# Reading a minibinder's interface with TipAS

A tryptophan marks one end of this site on the TipAS antibiotic-recognition domain-containing protein from the Terrabacteria group. From there the surface runs across several helices to a region rich in aromatic side chains. The binder is a three-helix protein of 64 residues.

Target sequence: MVQAQTAQRPVHPPHCEIGGRMGKKSAATKTRRLVEDNERSYGSEARARWGDDAVDASNRLLLGLSESEFERFQALGTQINTELEAAVQRGLDPVGETGKRICGLHREWLGYTWSFYTPEAHRGLAEMYVADERFTAYYDGAVTGCAALLHDAICAWAK

Starting binder: MDEKYFEYSFFQIKNLFKSDDEELRNFAAQLLIQLIFAAKYYGVSEELIEEMYELLEEFIKKRQ

Computed backbone of the complex, before any changes:
């Protein structure tokens, strides 16, 4: 699935000022190094065991985001949770503008890794958020009802 | 998308969770959530999916 969704970006990471001294590494850089070290240490074994296609597609999943895309992906995950919590606490209607916004943020978040997006698949994921207590617990951490609100927003707006 | 992609991706996500960097563990958790759904969407074995869920539960408990 993710194999075909390689977001190939010829983007050089900017030489950003890194906290404290030069050489502090971003999470995106650390992720790249971990994957590269694993490929160096275990790549031949991994390819023999899982096949080149699976290894290449998995590496694209972990490394396919530029530094800015990585930061946006992380920020989206946080923003979705924060907006859900606020919406539940304020009793906001998932079929209104707040739900439309949350659904759109969630769709963008999926777009960084999903190459198979359809509204049907999106609604299928929404069903899992309410059908499986472990998914529910992910969103209902601080405020109960976030998973249900997300589900309702996706069902209203993923068309 | 076959079982081997999900097996190797899960292996790599587990390696990210071993990091002492909280931002990497959060990235791993977000990937894991999306991987579990994709695994269910493509009909990957329930045994593998259950292992993925167990890792997600560990993350949620530590978050609290």
């Amino acid at each position: 699935m993710v194999q075909a969704q390689t977001a190939q970006r010829p983007v050089h990471p900017p030489h950003c000022e890194i906290g404290g001294r030069m050489g502090k590494k971003s999470a995106a850089t650390k992720t790249r190094r971990l994957v590269e070290d694993n490929e160096r240490s275990y790549g031949s074994e991994a390819r023999a065991r899982w096949g080149d296609d699976a290894v290449d597609a998995s590496n694209r999943l972990l490394l396919g985001l530029s530094e800015s895309e990585f930061e946006r992906f992380q920020a989206l995950g946080t923003q979705i949770n924060t907006e859900l919590e606020a919406a539940v606490q304020r009793g906001l209607d998932p079929v209104g503008e707040t739900g439309k916004r949350i659904c759109g943020l969630h769709r963008e978040w999926l777009g960084y890794t999903w190459s198979f997006y359809t509204p049907e698949a999106h609604r299928g994921l929404a069903e899992m958020y309410v059908a499986d207590e472990r998914f529910t617990a992910y969103y209902d951490g601080a405020v109960t009802g976030c998973a249900a609100l997300l589900h309702d927003a996706i069902c209203a707006w993923a068309k | 998308m076959d079982e081997k992609y999900f097996e190797y991706s899960f292996f790599q996500i587990k390696n990210l969770f071993k990091s002492d960097d909280e931002e990497l563990r959060n990235f791993a958790a977000q990937l894991l959530i999306q991987l579990i759904f994709a695994a269910k969407y493509y009909g990957v074995s329930e045994e593998l999916i259950e292992e993925m869920y167990e890792l997600l539960e560990e993350f949620i408990k530590k978050r609290q």

All structures and binding outcomes here come from computation, and none has been measured. Each variant is built on the best design so far and compared with it.

## Helices 1 and 2, from target Trp50 to Phe116

The first variant is S9I/F27I/L31Y/Q34V. Binder Ser9 hydrogen-bonds to target Ser58, while binder Phe27, Leu31 and Gln34 gather around target Phe73, the glutamine also bonding to target Thr113 and the Trp109 backbone. Predicted binding is about the same, so the starting design stays. Binder Ile27 and Val34 leave target Phe73 and those hydrogen bonds disappear, but Ile9 reaches target Leu61 and Leu62, and Tyr31 reaches target Thr113. New packing may offset the losses.

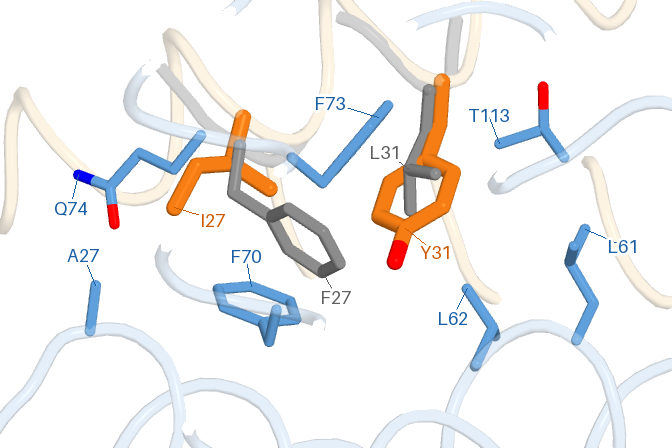
F27I/L31Y, with old side chains in gray, new ones in orange, and target residues including Leu62, Phe70 and Phe73 in blue. Only one of the repeated predictions is pictured each time, with dashes for its possible hydrogen bonds; the text goes by what most predictions agree on, which may be fewer bonds.

In K4M/Y5A/Y8I/R63L, binder Lys4 and Tyr8 start against target Trp50, with Tyr8 also hydrogen-bonded to target Asn38. Binder Tyr5 covers target Ala54, Ala57 and Ser58, and Arg63 bonds to the target backbone at Ala137 and Tyr138. The modelled interface deteriorates sharply. Binder Met4 and Ile8 still touch the tryptophan, but the asparagine bond is gone, and Ala5 and Leu63 have no lasting partners. Losing both broad tyrosine rings is a plausible cause.

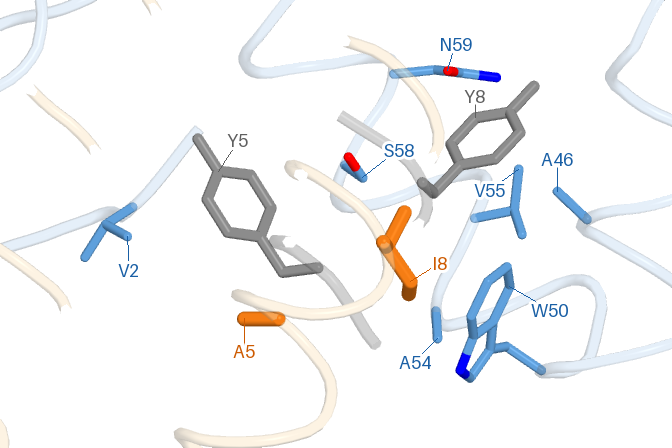
Y8I/Y5A beside target Trp50, Ala54 and Ser58.

Q30Y/F37L/Y41R/Y42W alters helix 2. Binder Gln30 hydrogen-bonds to target Gln74 and Trp109, Phe37 lies against target Trp114, Gly124, Leu125 and Met128, and both tyrosines touch target Phe116. This variant is predicted to bind worse. Although binder Tyr30 bonds to target Thr113 and the Leu110 backbone, Leu37 keeps only target Leu125 and Met128, and neither Arg41 nor Trp42 holds target Phe116. Thinner packing here may outweigh the new bonds.

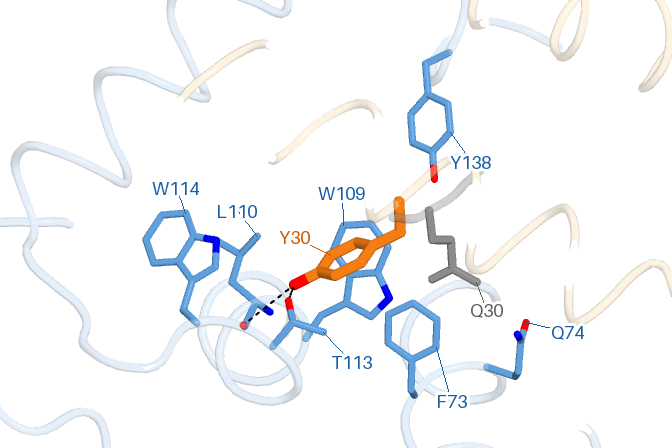
Q30Y among target Phe73, Trp109, Leu110 and Thr113.

K4R/Y41E replaces the binder lysine on target Trp50 and the tyrosine on target Phe116 and Ala121. By the model, it is less likely to bind. Binder Arg4 keeps the tryptophan contact and adds a bond to its backbone, whereas Glu41 finds no stable partner. A carboxylate probably suits that nonpolar patch poorly, though binder Gln30 also loses its hydrogen bonds.

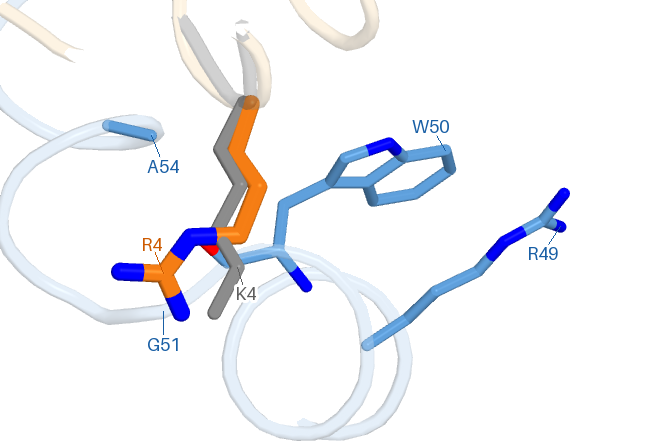
K4R near target Arg49, Trp50 and Ala54.

Y8F/Q34Y changes the binder side chains that hydrogen-bond to target Asn38 and to target Trp109 and Thr113, respectively. Predicted binding weakens. Binder Phe8 preserves the ring's packing but has no hydroxyl for the asparagine. Binder Tyr34 gives up the glutamine's bonds and shifts to target Leu61, Thr113 and Trp114. Since the variant containing Val34 holds level without those bonds, the missing hydroxyl or the added bulk is the likelier cause.

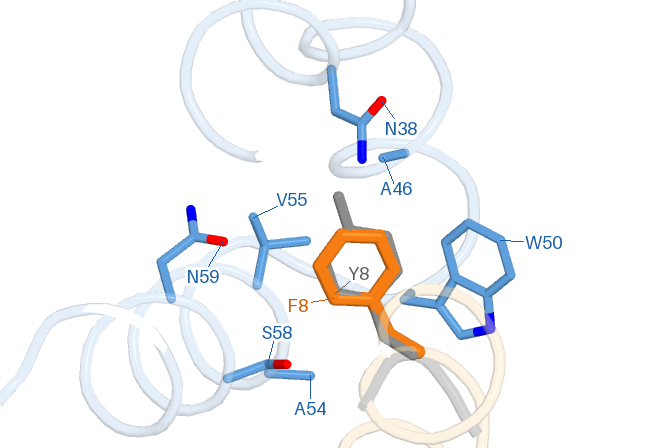
Y8F with target Asn38, Ala46, Trp50 and Val55.

Next comes L31A/F37M. Binder Leu31 touches target Leu61, Leu62 and Phe73, and Phe37 sits among target Trp114, Leu125 and Met128. The modelled interface deteriorates. Binder Ala31 only grazes target Phe73, while flexible Met37 extends to target Trp109, Tyr129 and Phe135. Those contacts apparently cannot replace the leucine's bulk and the phenylalanine's flat face.

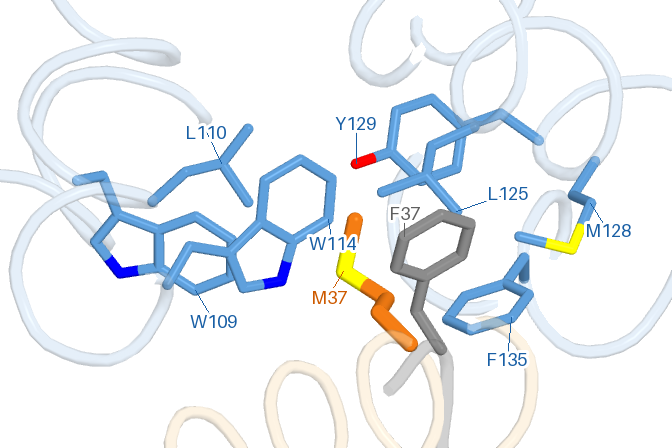
F37M among target Trp109, Trp114, Leu125 and Tyr129.

## Helix 3 and its neighbours, around target Phe135

K4E/I60V changes the binder lysine on target Trp50 and the isoleucine on target Ala137 and Tyr138. It is predicted to bind better and becomes the best design so far. Both new side chains keep the same partners. Elsewhere, binder Phe59 meets target Tyr138, and binder Tyr53 loses its bond to target Asp132. These contacts do not clearly explain the gain.

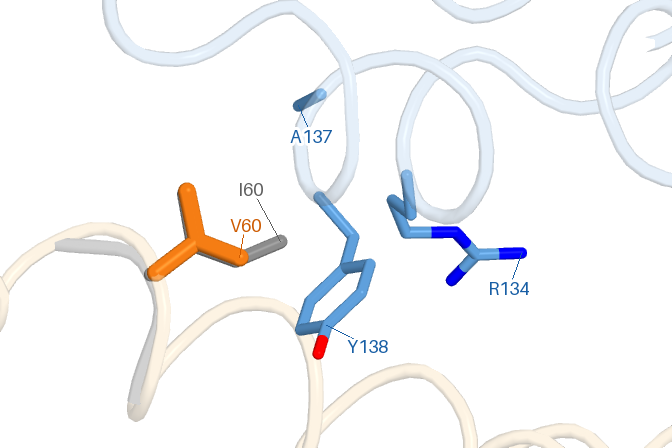
I60V beside target Arg134, Ala137 and Tyr138.

In M1P/S9T/N26T/Y53K, binder Met1 starts without a regular partner, Ser9 bonds to target Ser58, Asn26 brushes target Gln74, and Tyr53 rests on target Asp132, Arg134 and Phe135. The modelled interface improves, and all four substitutions carry forward. The first three positions behave as before, but binder Lys53 forms a salt bridge with target Asp132. That pairing may drive the gain, despite the nearby positive charge of target Arg134.

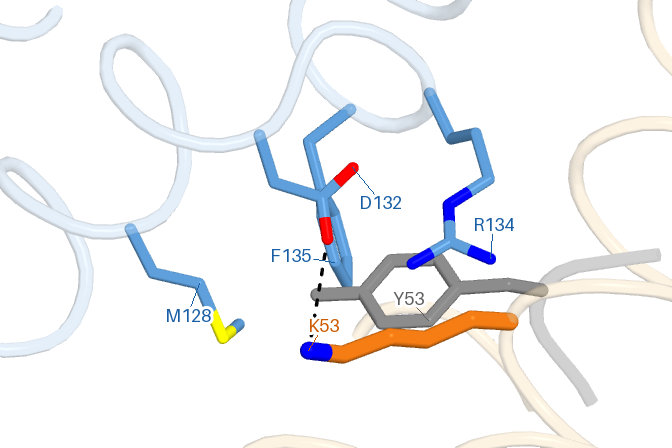
Y53K with target Asp132, Arg134 and Phe135.

L35H/R63Y replaces a binder leucine that skims target Leu61 and Thr113, and the arginine bonded to the target backbone at Ala137 and Tyr138. The prediction is essentially unchanged, and neither substitution is kept. Neither new side chain engages the target consistently, which suggests that the arginine's bonds contribute little.

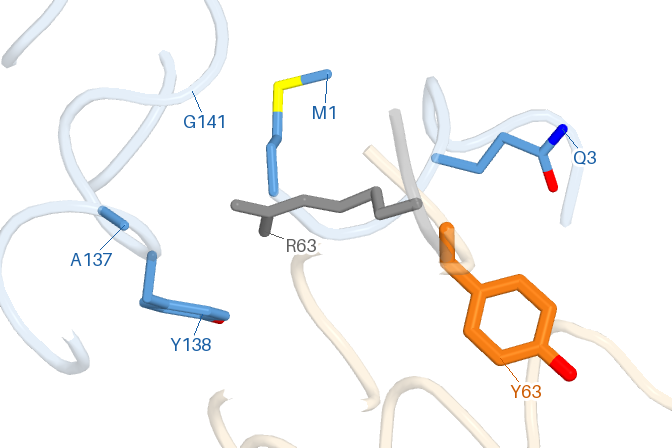
R63Y near target Ala137, Tyr138 and Gly141.

For A29S/I36D/Y42I/L56M, binder Ala29 has no lasting contact beforehand, Ile36 and Leu56 touch target Phe135, and Tyr42 touches target Phe116. The model makes binding less likely. Binder Ser29 grazes target Tyr138 and Met56 adds packing there, but Asp36 moves to target Trp114 and Ile42 disengages. Placing a charge among aromatic rings may be costly, because it sheds water without gaining a countercharge.

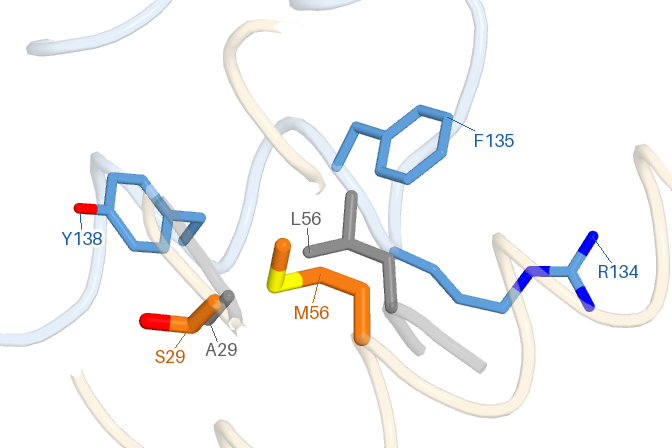
L56M/A29S beside target Arg134, Phe135 and Tyr138.

Q30G/I36T/L56F/E57K returns to this area. Binder Gln30 now lies against target Phe73 and Trp109, Ile36 and Leu56 against target Phe135, and Glu57 against target Arg134. Predicted binding strengthens, making this the best design so far. Binder Phe56 spans target Phe135 and Tyr138, Thr36 and Lys57 keep their partners, and Gly30 makes only glancing contact. Binder Ile33 gains a backbone hydrogen bond to target Tyr129. The added ring may help, and glycine may let helix 2 settle closer, but neither is tested alone.

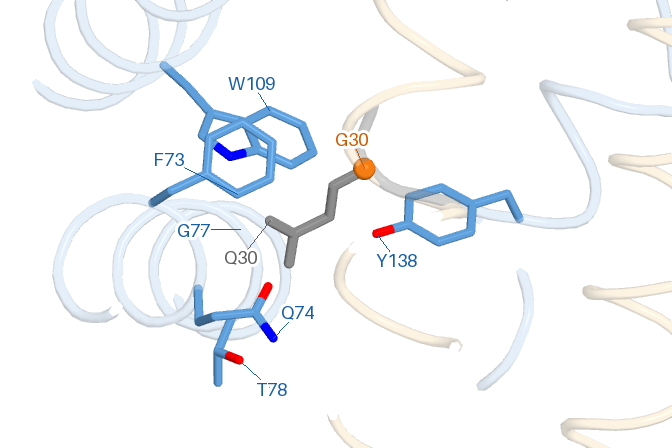
Q30G facing target Phe73, Gln74, Gly77 and Trp109.

## The start of helix 2 and the surrounding aromatic contacts

In D21N/E23R/Y41A/V60Y, binder Asp21 begins in a salt bridge with target Lys30, and Glu23 touches target Ala27 with a backbone bond to target Gln74. Binder Tyr41 rests on target Phe116 and Ala121, and Val60 on target Ala137 and Tyr138. The modelled interface deteriorates. Binder Arg23 bridges to target Glu67 and Glu71, and Tyr60 bonds to the target Ala137 backbone, but Asn21 loses its salt bridge and Ala41 disengages. Binder Phe27 also leaves target Thr31 and Gln74. New polar contacts seem not to repay the combined losses.

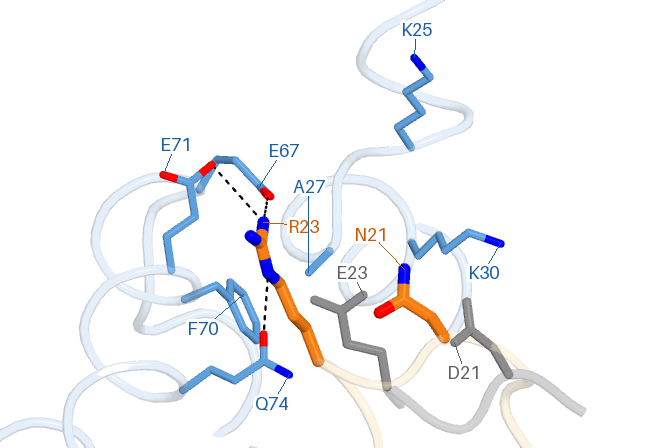
E23R/D21N with target Lys30, Glu67, Glu71 and Gln74.

E4M/E23V/A38P/Y41F changes the binder glutamates on target Trp50 and Ala27, plus two residues on target Phe116. Predicted binding holds level, and the variant is set aside. Binder Met4 and Val23 keep the old contacts, including the backbone bond, which needs no particular side chain. Binder Pro38 moves to target Trp114, and Phe41 has no persistent partner, so the contacts of binder Tyr41 appear dispensable in this combination.

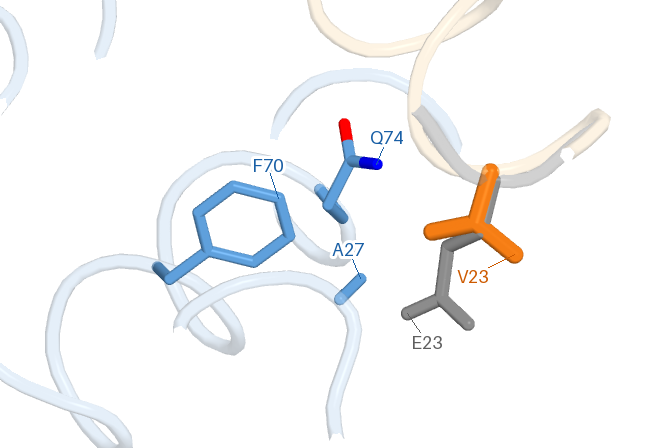
E23V beside target Ala27, Phe70 and Gln74.

F27L/K53Y replaces the binder ring that touches target Thr31, Leu65, Phe70, Phe73 and Gln74, and the lysine paired with target Asp132. The result is less likely to bind, by the model. Binder Leu27 misses target Thr31 and Leu65, Tyr53 trades the salt bridge for a bond to the target Arg134 backbone, and Ile33 leaves target Tyr129 and Phe135. Because the earlier Ile27 variant holds level, reversing Y53K is the stronger suspect.

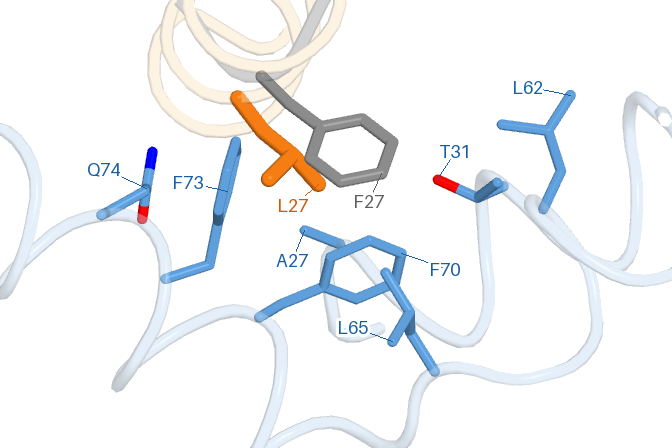
F27L among target Thr31, Leu65, Phe70 and Phe73.

F11L/F56Y alters two binder rings, one brushing target Asn38 and the other spanning target Phe135 and Tyr138. It is predicted to bind worse. Binder Leu11 gains target Trp50 and Tyr56 keeps both partners, while Ile33 loses its backbone bond to target Tyr129. The added hydroxyl might disturb the fit, but the contacts leave the cause uncertain.

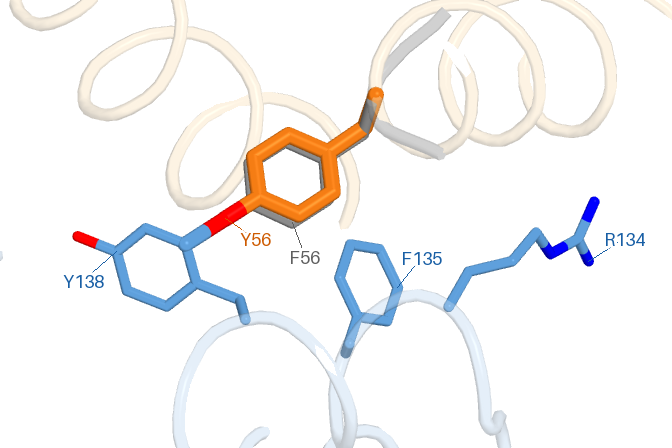
F56Y against target Arg134, Phe135 and Tyr138.

In T9Y/E23W/Y42M/E54D, binder Thr9 starts bonded to target Ser58, Glu23 contacts target Ala27 and Gln74, Tyr42 touches target Phe116, and Glu54 pairs with target Arg134. Predicted binding declines. Binder Tyr9 exchanges its hydrogen bond for packing on target Ser58 and Leu61, Trp23 adds target Lys24 and Phe70, and Met42 and Asp54 keep their partners. The bulky tryptophan may crowd binder Phe27, which loses target Thr31.

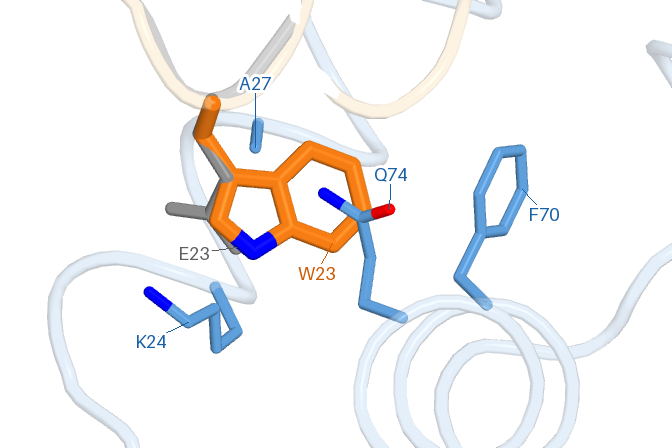
E23W with target Lys24, Ala27, Phe70 and Gln74.

## The whole interface

The best design overall combines K4E/I60V, M1P/S9T/N26T/Y53K and Q30G/I36T/L56F/E57K. It is predicted to bind far better than the starting design, and its interface is modelled with confidence.

Final binder: PDEEYFEYTFFQIKNLFKSDDEELRTFAAGLLIQLTFAAKYYGVSEELIEEMKELFKEFVKKRQ

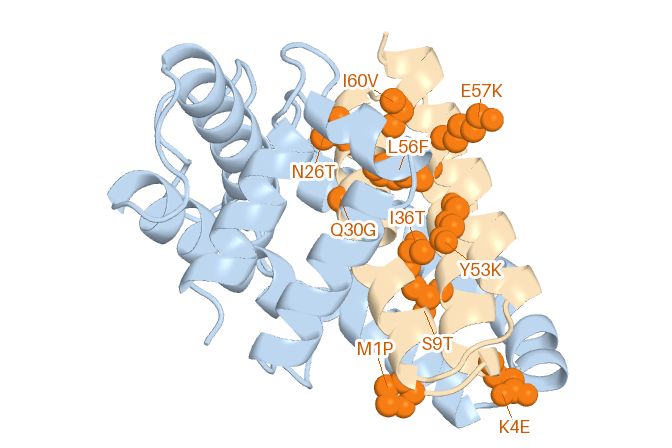
The final complex, with the target in pale blue, the binder in pale orange, and side chains that differ from the start as orange spheres.

Because every variant changes several residues, preferences at single positions remain inferences. On binder helix 1, the predictions favor Tyr5 and Tyr8 over the target surface around Trp50 and Ser58, with the Tyr8 hydroxyl reaching target Asn38. On helix 2, they favor substantial hydrophobic side chains at 27 and 31 near target Phe73, phenylalanine at 37 beside target Trp114, and aromatic residues at 41 and 42, both tyrosines in the best design. Binder Ile33, never varied, sits among the target's aromatic rings, and glycine is accommodated at 30. On helix 3, they favor lysine at 53 opposite target Asp132 and phenylalanine at 56 across target Phe135 and Tyr138, with a compact valine at 60.

The predictions disfavor binders that strip the helix 1 tyrosines, shrink position 31 to alanine, put charge at 36 or 41, or place very large side chains at 23. Extra contacts at the rim are no dependable gain in the model, which tends to prefer well-fitted nonpolar packing supported by a few well-placed polar partners.